# A nanobody interface on EthD from Stenotrophomonas chelatiphaga

Target, ethyl tert-butyl ether degradation protein EthD: MLVSYAGRLGDRFDREYYMTRHIPMVEEAWMPLGLQSTDVLFSANGDQEIAAVCLCKFKTEGAMHAALSAPETVAIMSDIERFTDIAPTRRILAGP

Starting nanobody (VHH): QVQLVESGGGSVQAGGSLRLSCAASGVTSGITAMGWFRQAPGKQREFVAAINSASGSTYYADSVKGRFTITRDNAKNTMYLQMDSLKPEDTAVYYCNALAWSEDGLLDEYWGQGTQVTVSS

Backbone model:
Amino acid sequence: MLVSYAGRLGDRFDREYYMTRHIPMVEEAWMPLGLQSTDVLFSANGDQEIAAVCLCKFKTEGAMHAALSAPETVAIMSDIERFTDIAPTRRILAGP
Amino acid sequence: QVQLVESGGGSVQAGGSLRLSCAASGVTSGITAMGWFRQAPGKQREFVAAINSASGSTYYADSVKGRFTITRDNAKNTMYLQMDSLKPEDTAVYYCNALAWSEDGLLDEYWGQGTQVTVSS
Repeated sequence: MLVSYAGRLGDRFDREYYMTRHIPMVEEAWMPLGLQSTDVLFSANGDQEIAAVCLCKFKTEGAMHAALSAPETVAIMSDIERFTDIAPTRRILAGP
Repeated sequence: QVQLVESGGGSVQAGGSLRLSCAASGVTSGITAMGWFRQAPGKQREFVAAINSASGSTYYADSVKGRFTITRDNAKNTMYLQMDSLKPEDTAVYYCNALAWSEDGLLDEYWGQGTQVTVSS
């Protein structure tokens, strides 16, 4: 699952909170449910119209759906406002 | 669209109890989880409790564990929050939240309008 925060340089995105608070919350909740890795990238130069992306890799598509429906996901979704005003987009991608 | 309506808020003295309800209507078949949040004046909205629609698995904030109980009546598409041993610090507007599948298999978030809970010392 690819999570994208589309935004410009001036948009609020707290990178420190994201890496030190939000991502650990996601990993704690979803790793028991089949999350394998979170790969985070930030915009390198500020004019790319992307604030951040996270590739959330799951063992199976079934594991991803189980994680998204978990009660902890209610808390994860609401934590977004603590680091950004950007609404995330989510895309389901298949590996090779 | 999912629509959420909270009820059961009110005023109570410390040590008392209240039961909040959240009725879901509209396109409810895709709801995966529901939860409660609260916001005190001048504070950020904070997570209280959540429940999985299928399994009934629950998750609580540490501040309410042992005092609050979340339940769901699937037949009525209604979620409840039993709040016992209420403290003045529990005073807030309580919001119902739901997560539901969209047509593209992604997850959408829905909010109710809120219900006031006031706990007097």

## The site

The site was a mostly helical stretch of the target, from H65 to R82, beside a strand carrying R90. The binder's CDR1 and CDR2 met target S69, P71 and E72, while its framework covered V74, A75, S78 and R82. CDR3 lay against target H65, L68, T73, V74, M77 and R90.

Numbering runs sequentially along each chain, with no antibody scheme, and every swap is in the binder. All structures and binding effects here are computed estimates that only experiments could confirm.

## The CDRs along the helical face

With M34F/Y59N/L106F/L107N on the starting binder, the prediction was much looser binding. Binder Y59 had rested on target P71 and E72, L106 on R90, and L107 on L68 and M77, while M34 only grazed V74. The variant had no reliable pose. Putting polar asparagine against greasy L68 and M77 was a plausible cost, but the swaps could not be separated.

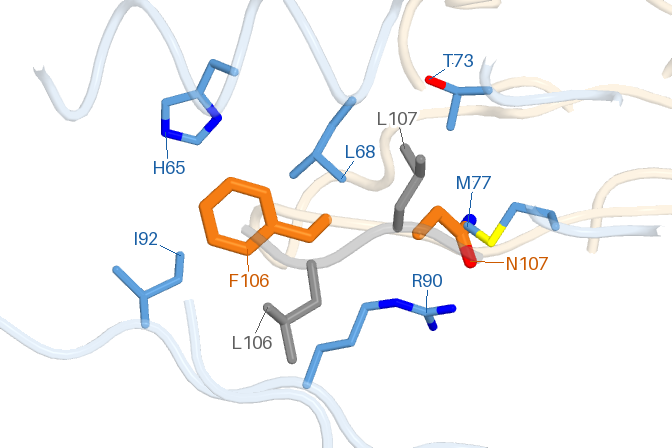
Binder L107N and L106F near target L68, M77 and R90, laid onto the earlier pose, with old side chains gray, new ones orange and target residues blue. These views use one predicted model apiece and draw its polar contacts as dashes; the text follows the consensus of the predictions, so the two can differ.

T58I/L99H/W101Y/L106D rendered the binder far less potent in the model. Binder L99 had covered target T73, V74 and M77, W101 had covered H65 and L68, and L106 had met R90; T58 hardly reached P71. No dependable pose emerged, so nothing showed whether the aspartate could pair with R90. Disturbing so much CDR3 packing together may have been the problem.

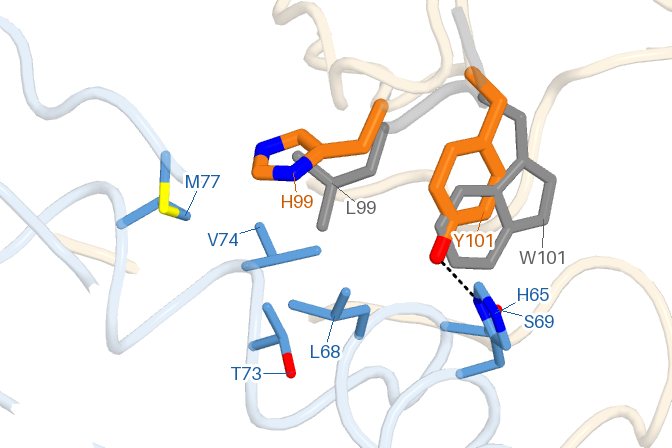
Binder L99H and W101Y beside target H65, L68, T73, V74 and M77.

Adding T32N alone was expected to make binding much weaker. The CDR1 threonine had sat against target S69, and with asparagine the complex could not be placed with confidence. The longer, more polar amide perhaps fitted poorly so near the helix.

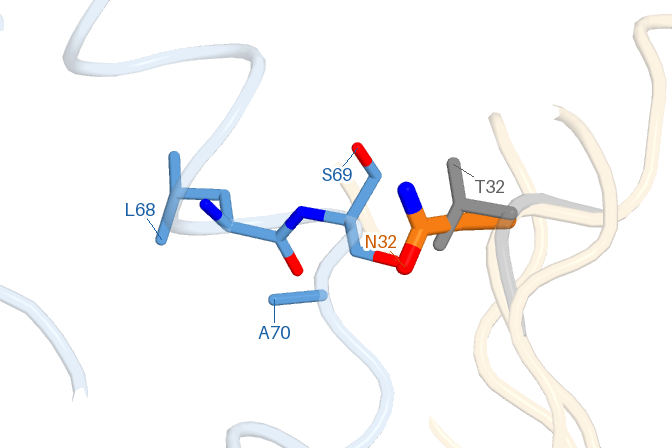
Binder T32N near target L68, S69 and A70, laid onto the earlier pose.

For T32I/S57A/W101F/L107F, predicted binding fell far below that of the starting design. The original binder residues had touched target S69 (T32), P71 (S57), H65 and L68 (W101), and L68 and M77 (L107). The replacements were all nonpolar, yet no trustworthy pose resulted, and the contacts pointed to no single cause.

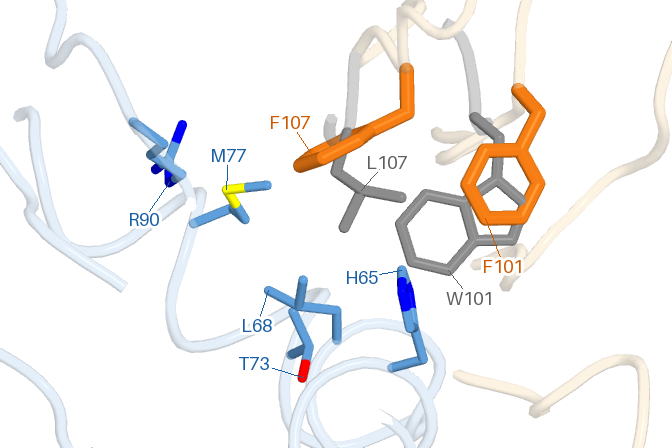
Binder L107F and W101F near target H65, L68 and M77, laid onto the earlier pose.

## Around target S69 and the R90 strand

With G30S/N52S, the binder was predicted to bind much more tightly, and this became the best design so far. Position 30 in CDR1 had no lasting target contact before or after. In CDR2, S52 made the same hydrogen bond to the backbone of target S69 that N52 had. The contacts therefore did not explain the gain. A shorter side chain at 52 might fit more easily, or replacing glycine might steady CDR1, but neither swap was tried alone.

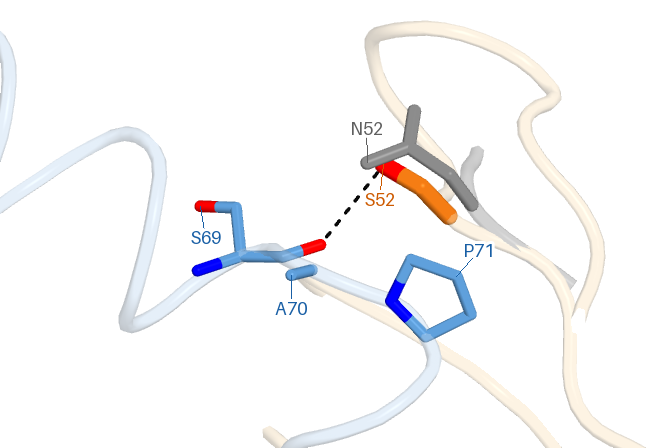
Binder N52S beside target S69, A70 and P71.

G105D made that binder more potent in the prediction, and was also kept. The CDR3 glycine had made no steady contact. The aspartate formed a salt bridge with target R90, hydrogen-bonded to its backbone and leaned on T89. Nearby, binder D104 gained a backbone hydrogen bond to target R91, W101 met H65 and L106 met L68, although E109 drew away from M77. A negative charge beside the arginine probably helped fasten the loop to the strand.

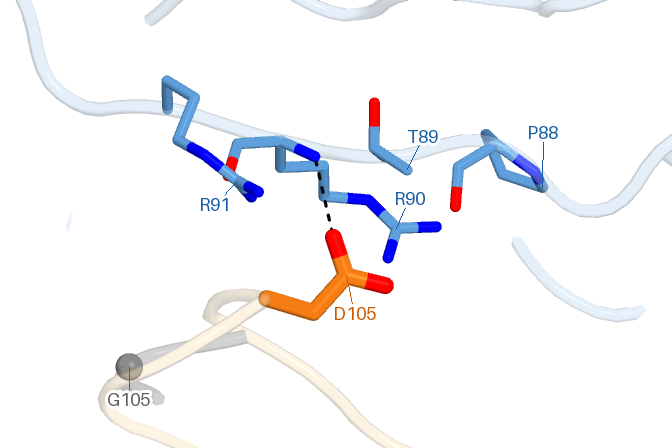
Binder G105D near target T89, R90 and R91, with the old binder laid onto the new pose.

Adding A54T was expected to make no real difference to binding. The CDR2 alanine had stood clear of the target, whereas threonine hydrogen-bonded to target S69. Such a bond may do little more than replace one to water. The swap was not kept.

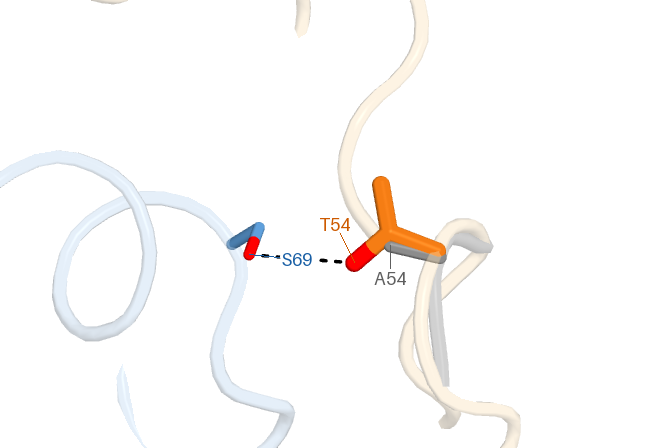
Binder A54T beside target S69.

For S30G/S52N/S57A/D105G, computed binding dropped sharply from the best design so far, and the pose became uncertain. This design undid all the retained swaps, removing the aspartate that paired with target R90, and trimmed the serine lying on target P71. The reversals could account for the loss without any harm from S57A.

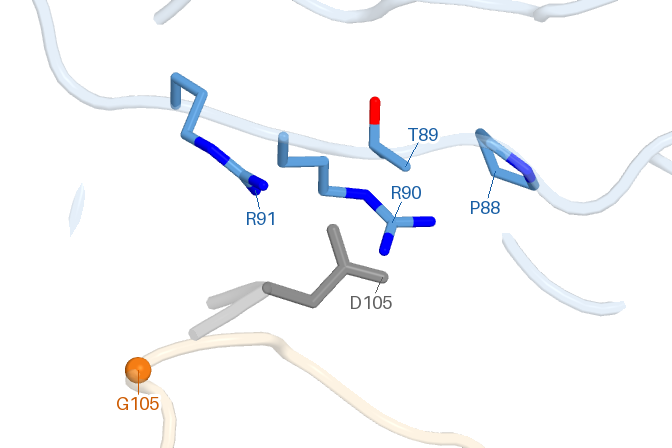
Binder D105G near target T89, R90 and R91, laid onto the earlier pose.

## CDR3 packing and the rim at S69 and P71

With L106I/E109S, the binder was predicted to hold the target more loosely. Binder L106 had nestled among target M1, L68, R90 and I92, and E109 had brushed M77 and S78. Neither replacement kept a steady contact. Binder W101, D104 and D105 also lost contacts with target H65, R91 and T89, respectively. Isoleucine branches closer to the backbone than leucine and may have shifted the loop, though E109S could have contributed.

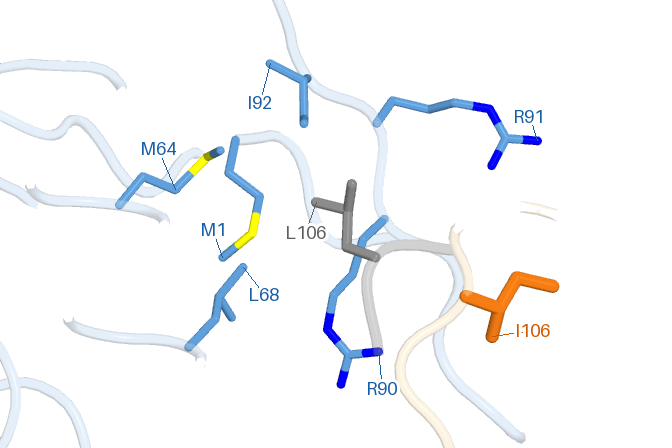
Binder L106I with target M1, L68, R90 and I92.

L107F left the modelled potency about equal to that of the best design so far. Like leucine, phenylalanine covered target L68 and M77, and it added packing and a backbone-to-backbone hydrogen bond at R90. Binder T32, Y59 and W101 gained contacts too, but D104 lost its bond to target R91, and D105 lost T89 and the R90 backbone. Gains and losses appeared to cancel, and leucine stayed.

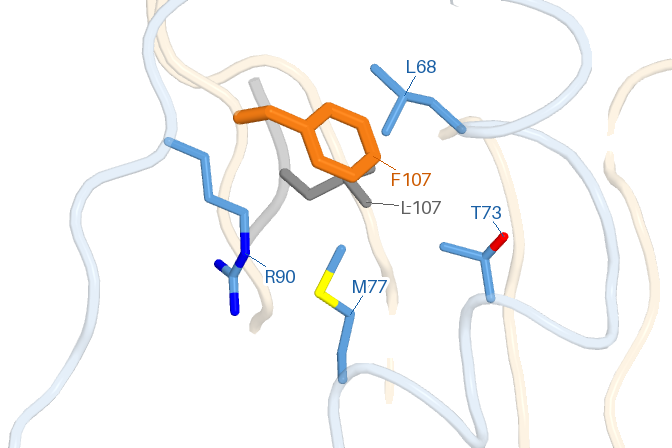
Binder L107F among target L68, T73, M77 and R90.

Adding T32S was expected to leave binding essentially unchanged, and it was not carried forward. Serine lay against target S69 as threonine had, although binder L107 slipped off target M77. Taken with the earlier asparagine design, this suggested that a small hydroxyl side chain suits position 32, with the methyl group optional.

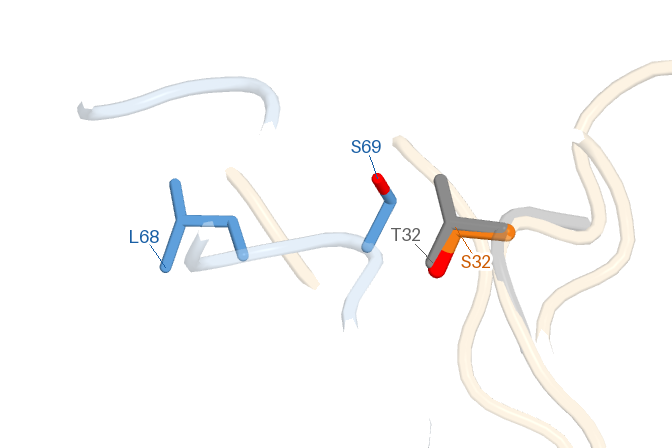
Binder T32S beside target L68 and S69.

For S57R/L99V/D104G/L107G, predicted binding decreased relative to the best design so far. Binder R57 stayed on target P71 and added a salt bridge with E72. However, V99 no longer reached target T73, G104 lost the bond to R91, and G107 gave up L68 and scarcely met M77 or R90. Binder E109 returned to target M77, but D105 let go of T89 and R90. A smaller, more flexible CDR3 surface probably outweighed the new charge pair.

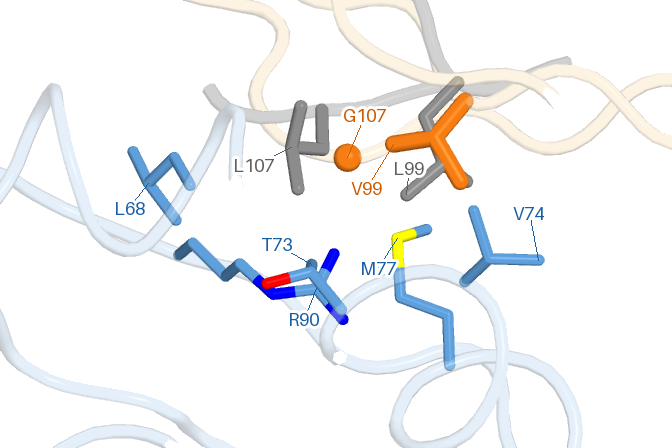
Binder L99V and L107G near target L68, T73, V74, M77 and R90.

With S57N, the prediction was binding much like that of the best design so far. Asparagine rested on target P71 just as serine had, so this CDR2 position seemed to accept either small polar residue. Serine was retained.

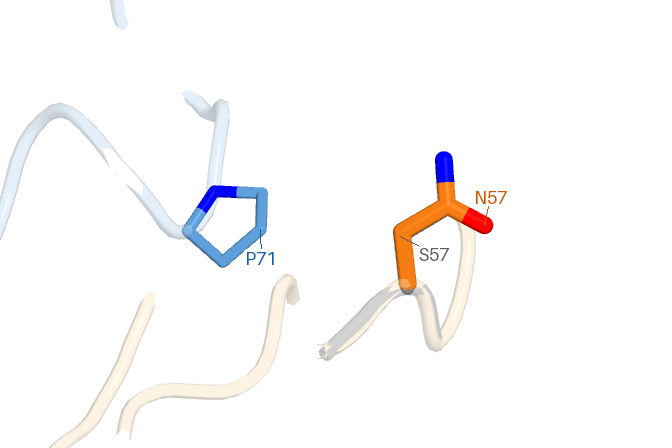
Binder S57N beside target P71.

S57W/L107Y rendered the binder far less potent in the model. Binder W57 still touched target P71. Y107 kept the leucine's contacts with target L68, M77 and R90 and added a hydrogen bond to the L68 backbone, but binder D105 lost its hold on T89 and R90, salt bridge included. Since phenylalanine had been tolerated at 107, accommodating the extra hydroxyl may have displaced the loop. The bulky tryptophan could equally have been responsible.

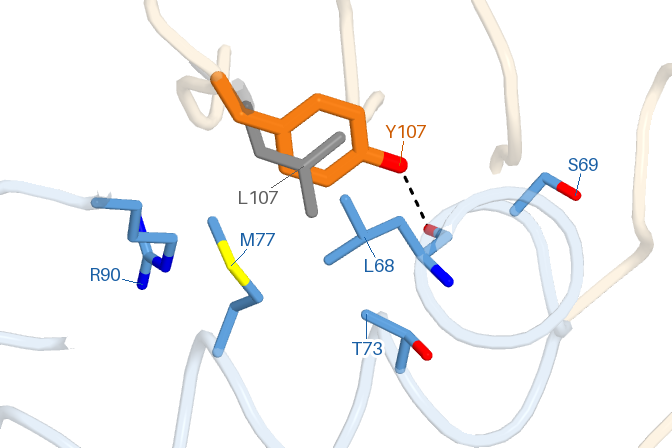
Binder L107Y among target L68, S69, T73, M77 and R90.

Adding S52I/Y59S/D105S/L107I was expected to weaken binding greatly, and no credible pose was found. The swaps removed the binder hydroxyl beside target S69, the ring over P71 and E72, and the charge facing R90, and they reshaped the side chain on L68 and M77. Any of these could have mattered.

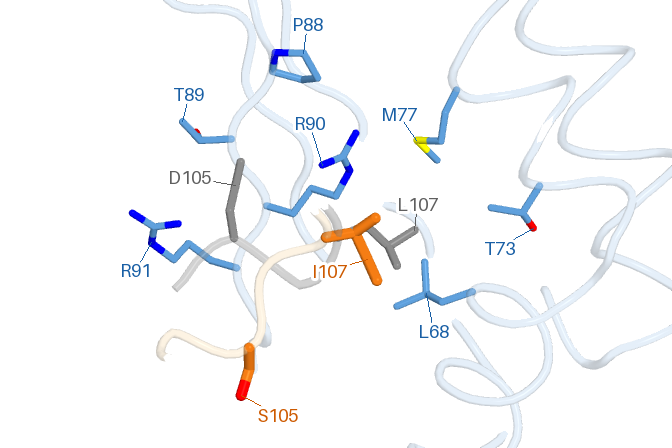
Binder L107I and D105S near target L68, M77, T89 and R90, laid onto the earlier pose.

## CDR3 between the helix and the strand

For L99N/W101I/L107F/E109D, predicted binding increased, making this the best design so far. Binder N99 gave up the leucine's contact with target T73 but kept V74 and M77, and it hydrogen-bonded to the V74 backbone. I101 lay on target L68 and I92, where tryptophan had touched H65. F107 spread across target M1, L68, T73, M77 and R90 and paired backbone to backbone with R90, while D109 settled on M77.

Elsewhere, binder T32 bonded to the backbone of target L68, and L106 met R91. Binder D105 traded T89 and the R90 backbone for a backbone pairing with I92, and D104 lost its bond to R91. L107F alone had been neutral, so the gain probably needed one or more of the other swaps, perhaps because a smaller residue at 101 left room for the ring.

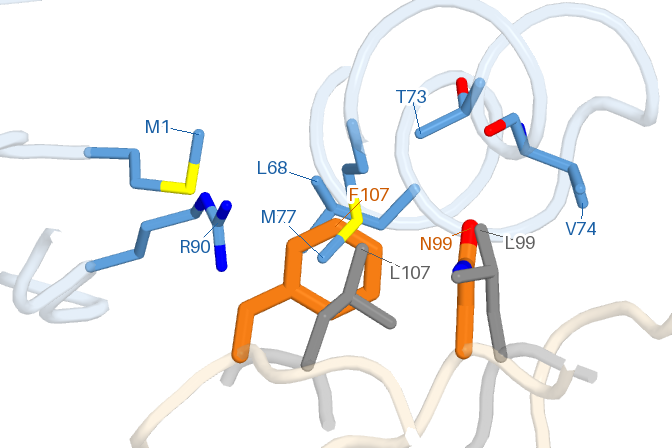
Binder L107F and L99N with target M1, L68, T73, V74, M77 and R90.

With L106F/F107G on this new binder, the prediction was much looser binding. Glycine gave up the ring's broad contact and only skimmed target R90. Binder F106 made a backbone hydrogen bond to R90 in place of the leucine's packing on R91. Binder I101 and D105 both lost target I92, and T32 lost its bond to L68. Emptying the space between helix and strand was the likeliest cause, though the swaps were not separated.

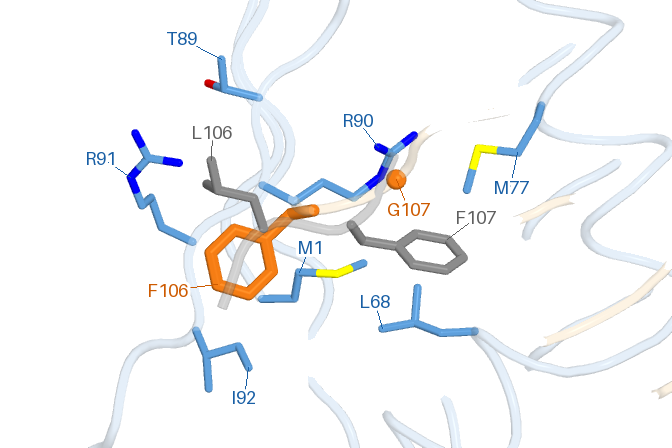
Binder F107G and L106F near target L68, M77, R90, R91 and I92.

A50P/Y59V/F107Y/D108Y made the binder far less potent in the prediction, leaving no convincing pose. Binder A50 had sat on target P71 and V74, Y59 on P71 and E72, and F107 between helix and strand, while D108 had formed a salt bridge with R90. Proline can distort a backbone, valine covers less surface, and the tyrosines added a hydroxyl at 107 and removed the charge at 108. Their individual effects remained unknown.

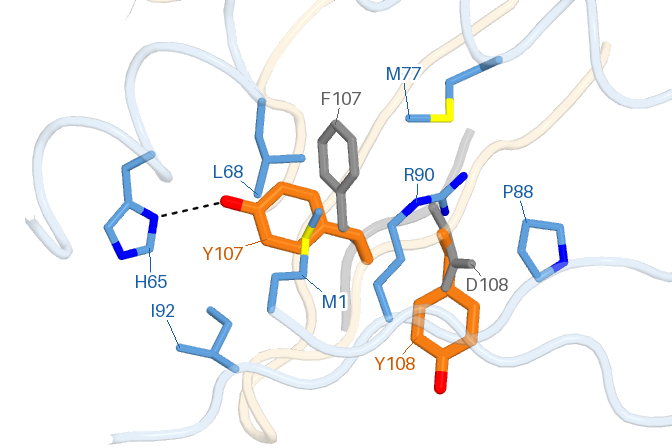
Binder F107Y and D108Y near target L68, M77 and R90.

## What EthD wants from a binder

The best design overall carried G30S/N52S/L99N/W101I/G105D/L107F/E109D and was predicted to bind far more tightly than the start, with a confidently modelled interface.

Final nanobody: QVQLVESGGGSVQAGGSLRLSCAASGVTSSITAMGWFRQAPGKQREFVAAISSASGSTYYADSVKGRFTITRDNAKNTMYLQMDSLKPEDTAVYYCNANAISEDDLFDDYWGQGTQVTVSS

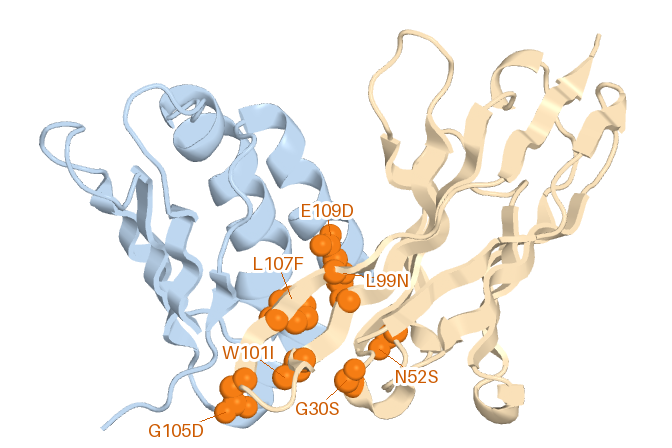
The whole final complex, with the target pale blue, the binder pale orange and side chains that differ from the start as orange spheres.

The predictions favored a CDR3 that bridged the target's helix and strand. That meant a sizeable hydrophobic residue at binder 107 against target L68 and M77, either leucine or phenylalanine, the latter within a set that included N99, I101 and D109. They also favored backbone pairing with target R90 and I92, and an acidic side chain near R90. Aspartate at 105 first supplied that charge pair, and D108 held it in the final design.

Around target S69, the favored binder residues were small and hydroxyl-bearing: threonine or serine at 32, and serine at 52, which arrived together with S30. Binder A50, Y59 and a small polar residue at 57 covered target P71. The unvaried framework residues F37, Q44, R45, F47 and W111 met the helix from target V74 to R82.

The predictions argued against asparagine at 32. Glycine or tyrosine at 107 and replacements of Y59 or L106 appeared only in poorer designs, though always alongside other swaps. An added hydrogen bond or salt bridge did not by itself ensure tighter predicted binding, especially when CDR3 lost its hold on the strand.